Interviewer: A tryptophan sits among the helices of this site on beta-soluble NSF attachment protein, from a percomorph fish. The binder is a 66-residue, three-helix miniprotein.

The target: MGRFTIAAKHHITIAEIYESELVDIEKVAMSTMDNPLLKYNAKEYFFKASLCHFIVDELNAKLAIEKYEEMFPAFTDSRELKLLKKLLEAHEEQNSEAFTEAVKEFDSVSRLDQWLTTMLLRIKKTIQGDAGDLK

The starting binder: MSESSSEARIRLLMRLQELLENNGGEENDEQILQIAQALIEQIMNNFFRDLDGEPDGEDEREELFS

Here is the predicted structure of the unmutated complex.
């Protein structure tokens, strides 16, 4: 009872922050993607925006990724997008082992920063107990 | 109180737009990168602030990989 109420409150707070920060992350990504020097950084920005969509739900993430690939074709070949697709598949199958292995592989090439660690853990936790309740 | 954080973000976004509009070639590229990075850091820090309690990266990393 109390744990469920606390989880629901955190979900609402995350959703509120999501929309604001998602808009701002996307603005930064779009501002950098057409600049020859700065487009190198745009992959990271679109990756982080995609994870923000993923926190909301799987469908939001899939739609966002399709949009970002159309806007920024270089994103399609990125390690970041390849990870996102593996995570979506694992999450849809409720397969936390596959989720963990995909994250470990990504981390082994480039260590996760704190923000990515926190976001990926939050997403992983939705697989097992409350995956159906977070839609 | 947290309104000053949102105001800073808006000012950085406006500055980014100005630099992009006035970038006649490459002259503003370094400033644009610095502003974009500062924006992303601020946005990410707001995420941590709103998650109730400060994340412990070592504990979370262990839990993520468990």
């Amino acid at each position: 009872m109390g744990r469920f109420t606390i989880a629901a409150k955190h979900h609402i707070t995350i959703a509120e922050i999501y929309e604001s920060e998602l808009v701002d992350i996307e603005k930064v990504a779009m501002s950098t993607m057409d600049n020859p020097l700065l487009k190198y950084n745009a992959k990271e920005y679109f990756f982080k925006a995609s994870l923000c969509h993923f926190i909301v739900d799987e469908l939001n993430a899939k739609l966002a990724i399709e949009k970002y690939e159309e806007m920024f074709p270089a994103f399609t070949d990125s390690r970041e997008l390849k990870l996102l697709k593996k995570l979506l598949e694992a999450h849809e199958e409720q397969n936390s082992e596959a989720f963990t292995e995909a994250v470990k592989e990504f981390d082994s090439v480039s260590r996760l920063d704190q923000w990515l660690t926190t976001m990926l853990l939050r997403i992983k936790k939705t697989i097992q107990g409350d995956a159906g309740d977070l839609k | 109180m947290s309104e000053s954080s949102s105001e800073a973000r808006i000012r950085l976004l406006m500055r980014l737009q100005e630099l992009l509009e006035n970038n006649g070639g490459e002259e503003n590229d370094e400033q644009i990168l610095q502003i974009a990075q500062a924006l992303i850091e601020q946005i990410m820090n707001n995420f941590f602030r709103d998650l109730d309690g400060e994340p412990d990266g070592e504990d979370e990393r262990e839990e993520l990989f468990s």

Where does that tryptophan fit in?

Designer: It is the target's Trp115, which meets Met44, Phe47 and Phe48 of the binder's second helix. All structures and outcomes here are computed predictions, not laboratory measurements.

Interviewer: Does substituting the binder's Ser2 to Glu improve affinity?

Designer: No, predicted affinity is about equal. Neither side chain makes lasting contact with the target from this terminal loop.

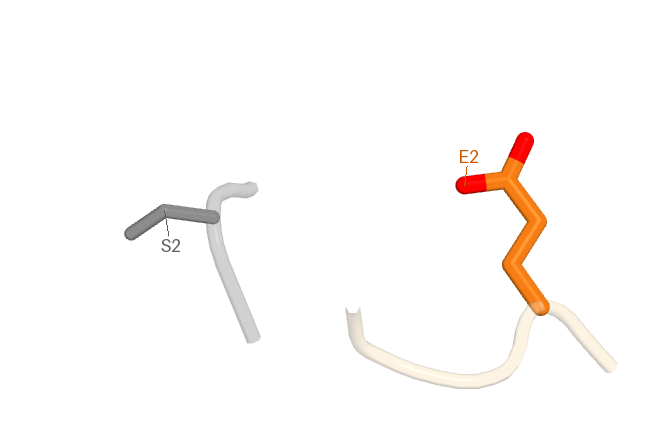
Ser2 to Glu, with no target residue close enough to draw; close-ups show old side chains in gray, new ones in orange and target residues in blue. Throughout, dashed lines are the polar contacts of just the one model drawn; some don't hold up in repeat predictions, and the text doesn't count them.

Interviewer: Is Ile40 to Glu with Glu60 to Gln beneficial?

Designer: No, it is predicted to be detrimental, and the mutant has no reliable placement. Ile40 lies against the target's Ile25, Val28 and Tyr45, where a charge is probably costly. But Glu60, which hydrogen-bonds to the target's Thr118, could also matter.

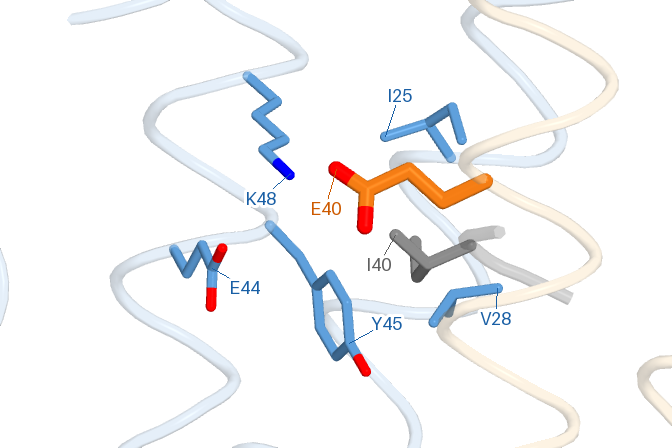
Ile40 to Glu, with target Ile25, Val28, Tyr45 and Lys48.

Interviewer: Do Leu20 to Ala and Phe47 to Trp make the binder stickier?

Designer: No, it is modelled as about equally sticky. Ala20 still touches the target's Ser31. Trp47 keeps the target's Tyr18, Cys52 and Met119, reaches Ile55 and hydrogen-bonds to Glu21, but loses Trp115, perhaps an even trade.

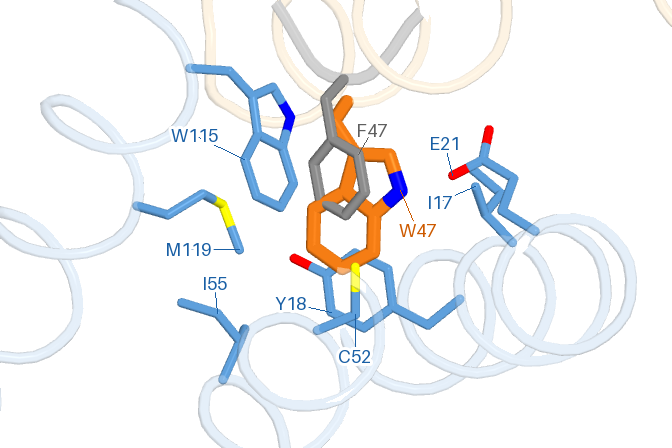
Phe47 to Trp, with target Tyr18, Glu21, Cys52, Ile55, Trp115 and Met119.

Interviewer: Does the Leu13 to Phe mutant hold on more tightly?

Designer: Seemingly yes, by prediction, and it becomes the best design so far. In the first helix, Leu13 rests on the target's Asp24 and Lys27. The ring keeps both and reaches Val28, plausibly covering more nonpolar surface.

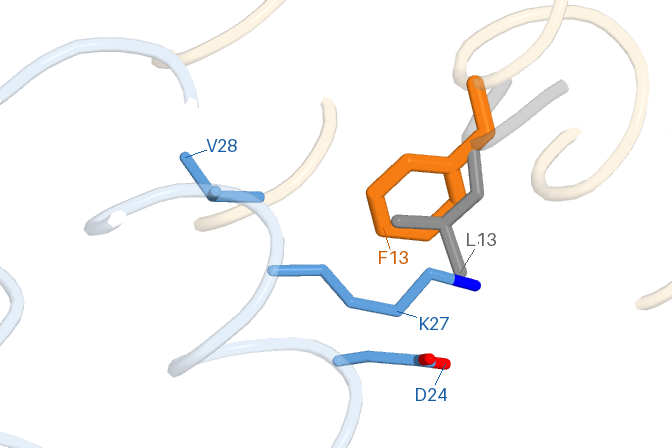
Leu13 to Phe, with target Asp24, Lys27 and Val28.

Interviewer: Is Leu16 to Lys with Leu39 to Val favourable?

Designer: No, the prediction is strongly unfavourable, with no dependable binding arrangement. Leu16 meets the target's Ser31, and Leu39 its Val28. Adding a charge and shortening a side chain may each disturb this packing.

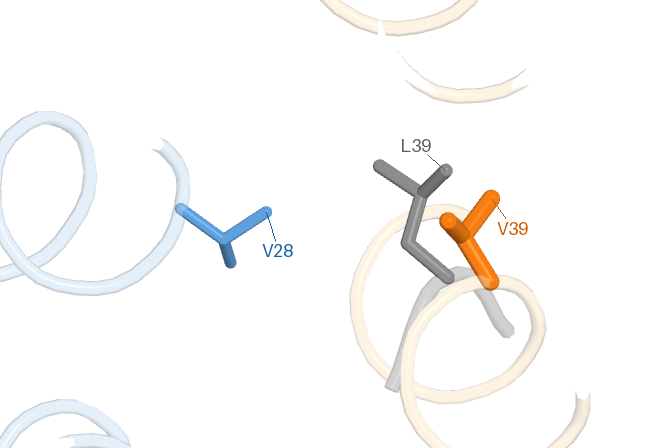
Leu39 to Val, with target Val28.

Interviewer: Does Leu16 to Asp with Leu64 to Phe improve affinity?

Designer: No, predicted affinity is far poorer, and the placement is uncertain. Position 16 again takes a charge. In the third helix, Leu64 nestles among the target's Val103, Thr117, Leu120 and Leu121, where a ring may not fit. Either could be responsible.

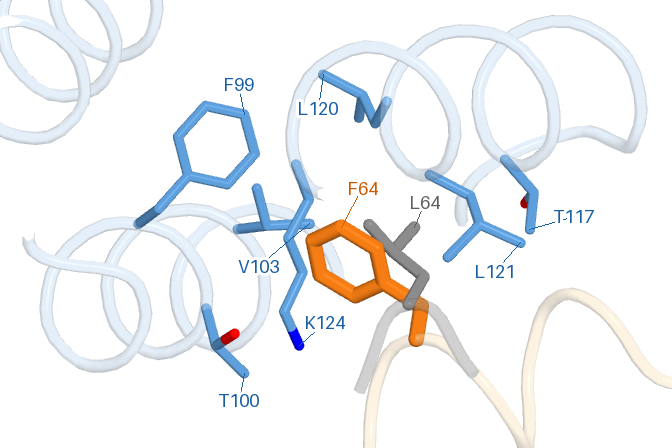
Leu64 to Phe, with target Val103, Thr117, Leu120 and Leu121.

Interviewer: Is Leu33 to Val with Glu63 to Gln beneficial?

Designer: No, it is computed to be detrimental. Val33 keeps the target's Leu38 and swaps Asn41 for Leu37. Gln63 stays on the target's Leu121, but without a charge it gives up the salt bridge to Lys125, a plausible cost.

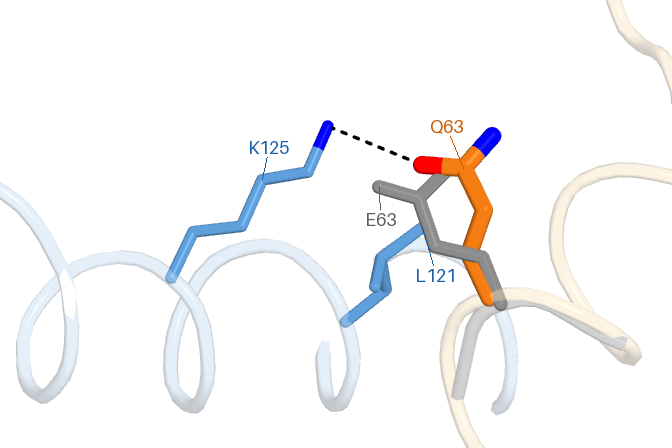
Glu63 to Gln, with target Leu121 and Lys125.

Interviewer: Do Asp29 to Asn, Leu51 to Phe and Leu64 to Asn make it stickier?

Designer: No, less sticky in the prediction. Asn29 preserves the hydrogen bond to the target's Asn35, and position 51 shifts from the target's Arg122 to Ile14, Ile17 and Tyr18. Polar Asn64 retains only Leu121 of the target's hydrophobic pocket, which makes it my main suspect.

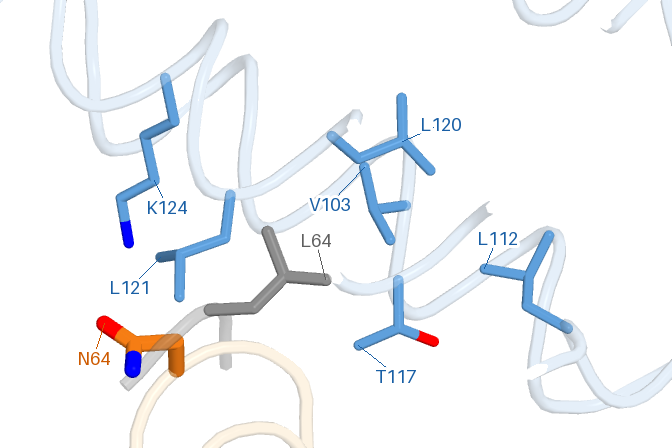
Leu64 to Asn, with target Val103, Thr117, Leu120 and Leu121.

Interviewer: With Arg9 to Tyr and Ile43 to Asn, does it hold on more tightly?

Designer: Seemingly not; its predicted grip loosens greatly, and no trustworthy pose emerges. Arg9 forms salt bridges with the target's Glu21 and Asp24, while Ile43 lies against those residues and Ile25. The mutant removes a complementary charge and a hydrophobic side chain together.

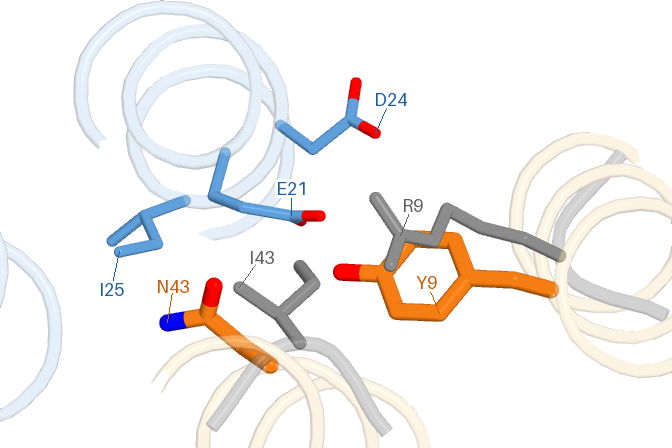
Ile43 to Asn and Arg9 to Tyr, laid onto the earlier pose, with target Glu21, Asp24 and Ile25.

Interviewer: Is Phe65 to Leu favourable?

Designer: It is predicted to be neutral, so Phe stays. Leu keeps the target's Val103 and Lys104 but loses Asp107 and Leu112, suggesting that the ring's extra reach is dispensable.

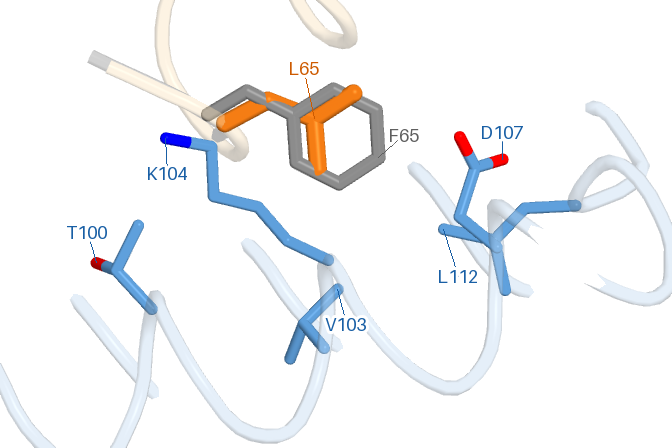
Phe65 to Leu, with target Val103, Lys104, Asp107 and Leu112.

Interviewer: Does Asp29 to Thr with Asp50 to Arg improve affinity?

Designer: Yes, predicted affinity is better, and both carry forward. Thr29 keeps the hydrogen bond to the target's Asn35 and adds packing against Leu37 and Leu38, which suits its methyl group. Position 50 trades a salt bridge with the target's Arg122 for contact with Ile17. Neither substitution can take sole credit.

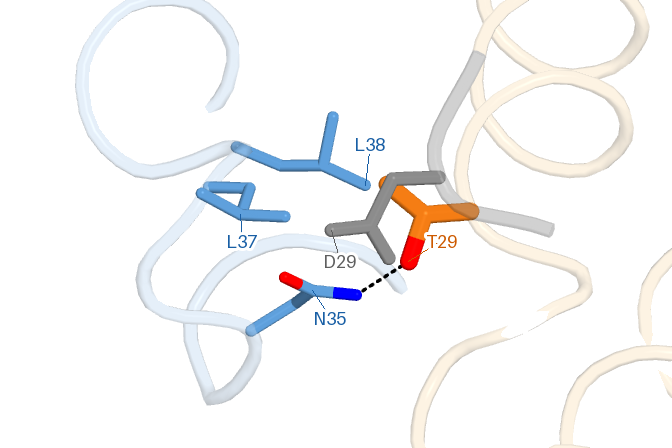
Asp29 to Thr, with target Asn35, Leu37 and Leu38.

Interviewer: Are Leu39 to Val, Asp52 to Ala and Arg61 to Trp beneficial together?

Designer: No, they are predicted to be highly detrimental. Val39 still meets the target's Val28. However, Ala52 loses the salt bridge to the target's Arg122, and Trp61 loses the one to Asp107, settling on Thr117. Those missing charge pairs may explain the drop.

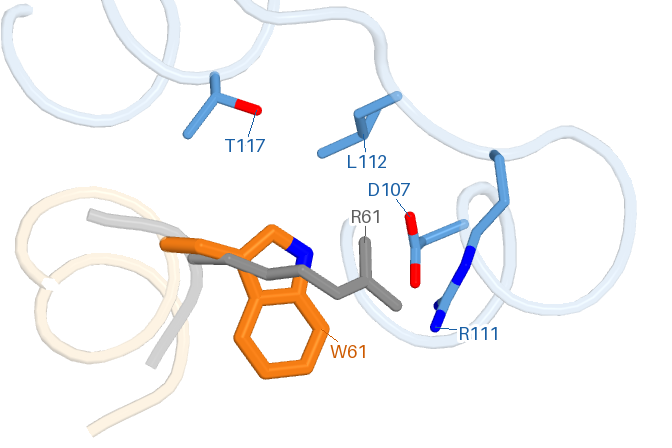
Arg61 to Trp, with target Asp107, Arg111 and Thr117.

Interviewer: Do Ala36 to Ser and Phe47 to Ile make it stickier?

Designer: Yes, it is modelled as stickier, and is now the best design so far. Ser36 stays against the target's Tyr45. Phe47, by this stage touching only the target's Met119, gives way to an Ile that meets Tyr18 and Glu21. The branched side chain may seat better, though Ser36 could contribute.

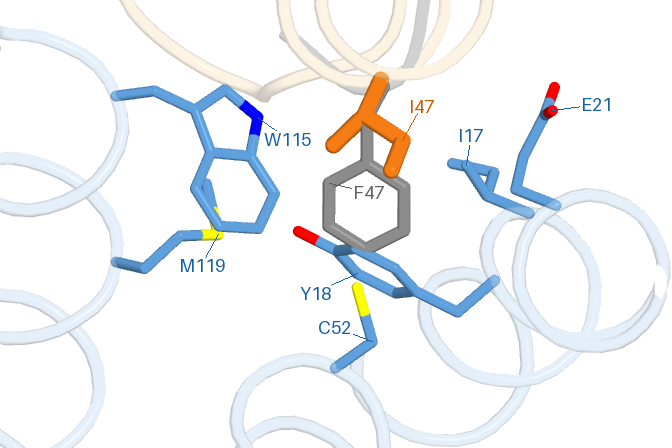
Phe47 to Ile, with target Tyr18, Glu21 and Met119.

Interviewer: With Ser36 to Arg, Leu51 to Phe and Asp56 to Asn, does it hold on more tightly?

Designer: Seemingly not; the computed grip is much looser and the pose unresolved. Arg may be too large for Ser36's place against the target's Tyr45. Leu51's packing on the target's Met119 and Arg122 is also at stake, whereas Asp56 only grazes its Gln114.

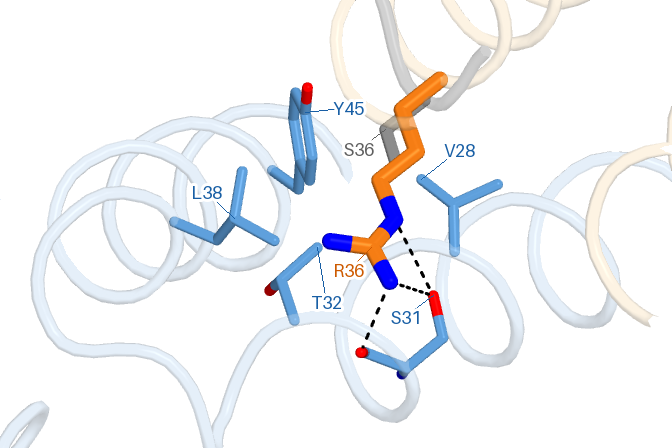
Ser36 to Arg, with target Val28, Ser31, Leu38 and Tyr45.

Interviewer: Is Phe48 to Trp favourable?

Designer: The prediction is neutral, so it is not kept. The larger ring retains the target's Gln114 and Trp115 but loses Thr118 and Met119. Extra bulk appears to buy nothing here.

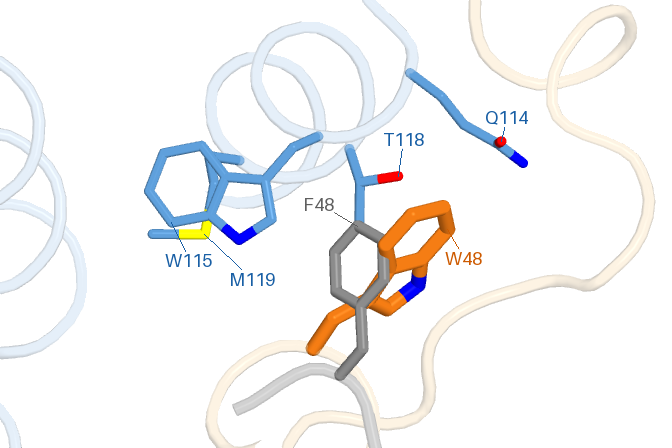
Phe48 to Trp, with target Gln114, Trp115, Thr118 and Met119.

Interviewer: Do Ile40 to Met, Met44 to Glu and Phe48 to Leu improve affinity?

Designer: Yes, predicted affinity is better, and all three carry forward. Met40 keeps the target's Ile25, Val28 and Tyr45 and extends to Lys48. Glu44 preserves its packing and adds a salt bridge to that lysine and a backbone hydrogen bond with the target's Trp115, despite lying near Asp113. Leu48 still meets the target's Trp115 and Thr118. The new charge pair is an appealing explanation, but no mutant isolates it.

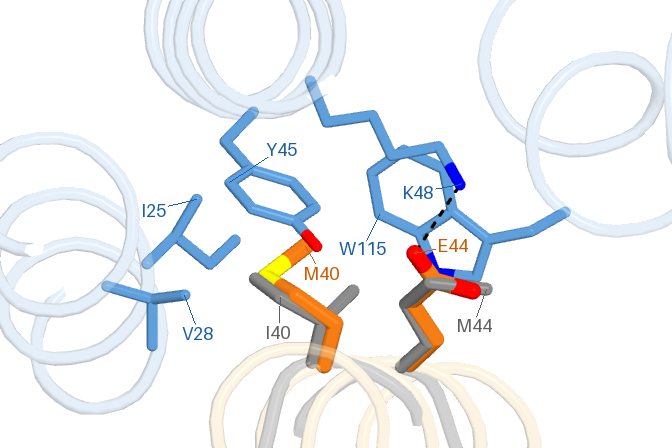
Ile40 to Met and Met44 to Glu, with target Ile25, Val28, Tyr45, Lys48 and Trp115.

Interviewer: Are Phe13 to Glu, Ile32 to Arg and Ile47 to Met beneficial?

Designer: No, the prediction is strongly detrimental. Glu13 loses the ring's packing and sits near the target's Asp24, which probably repels it. Arg32 abandons the target's Leu38 for a hydrogen bond to the Ser31 backbone. Met47 keeps the target's Tyr18, Glu21 and Trp115 but loses Met119.

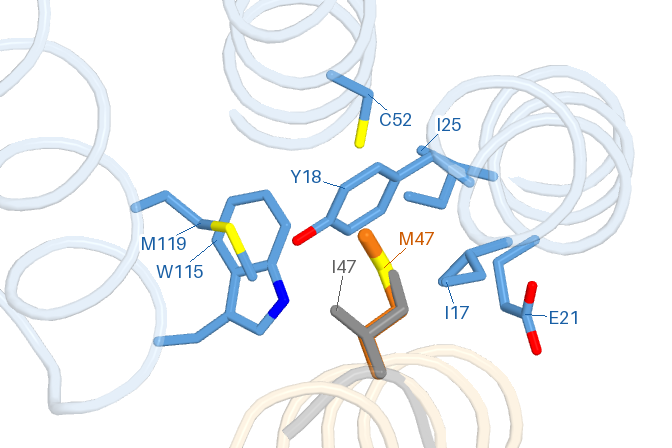
Ile47 to Met, with target Tyr18, Glu21, Trp115 and Met119.

Interviewer: Which design is best overall?

Designer: The one combining Phe13, Thr29, Ser36, Met40, Glu44, Ile47, Leu48 and Arg50. It is predicted to bind far better than the start, with a confidently modelled interface.

Its sequence: MSESSSEARIRLFMRLQELLENNGGEENTEQILQISQALMEQIENNILRRLDGEPDGEDEREELFS

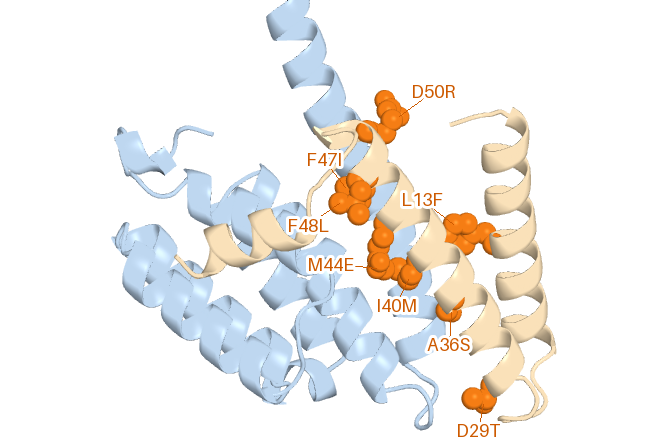
The final complex, with the target pale blue, the binder pale orange and side chains that differ from the start as orange spheres.

Interviewer: What does this target want from a binder?

Designer: The predictions favour hydrophobic packing edged with matched charges. The target's Val28 and its neighbours suit Phe at binder position 13 and nonpolar side chains at 39, 40 and 43. Aliphatic residues at 47 and 48 suffice around the target's Trp115, and Leu64 suits its Val103 and Leu120 pocket. Position 36 does well small, and Thr29 offers both a hydrogen bond and packing.

The favoured charge pairs are binder Arg9 with target Glu21 and Asp24, Glu44 with Lys48, Arg61 with Asp107, and Glu63 with Lys125. The predictions argue against breaking these, against charges at 13, 16, 32 or 40, and against Asn at 43 or 64. Those warnings come from combined substitutions, so each position's share remains an inference.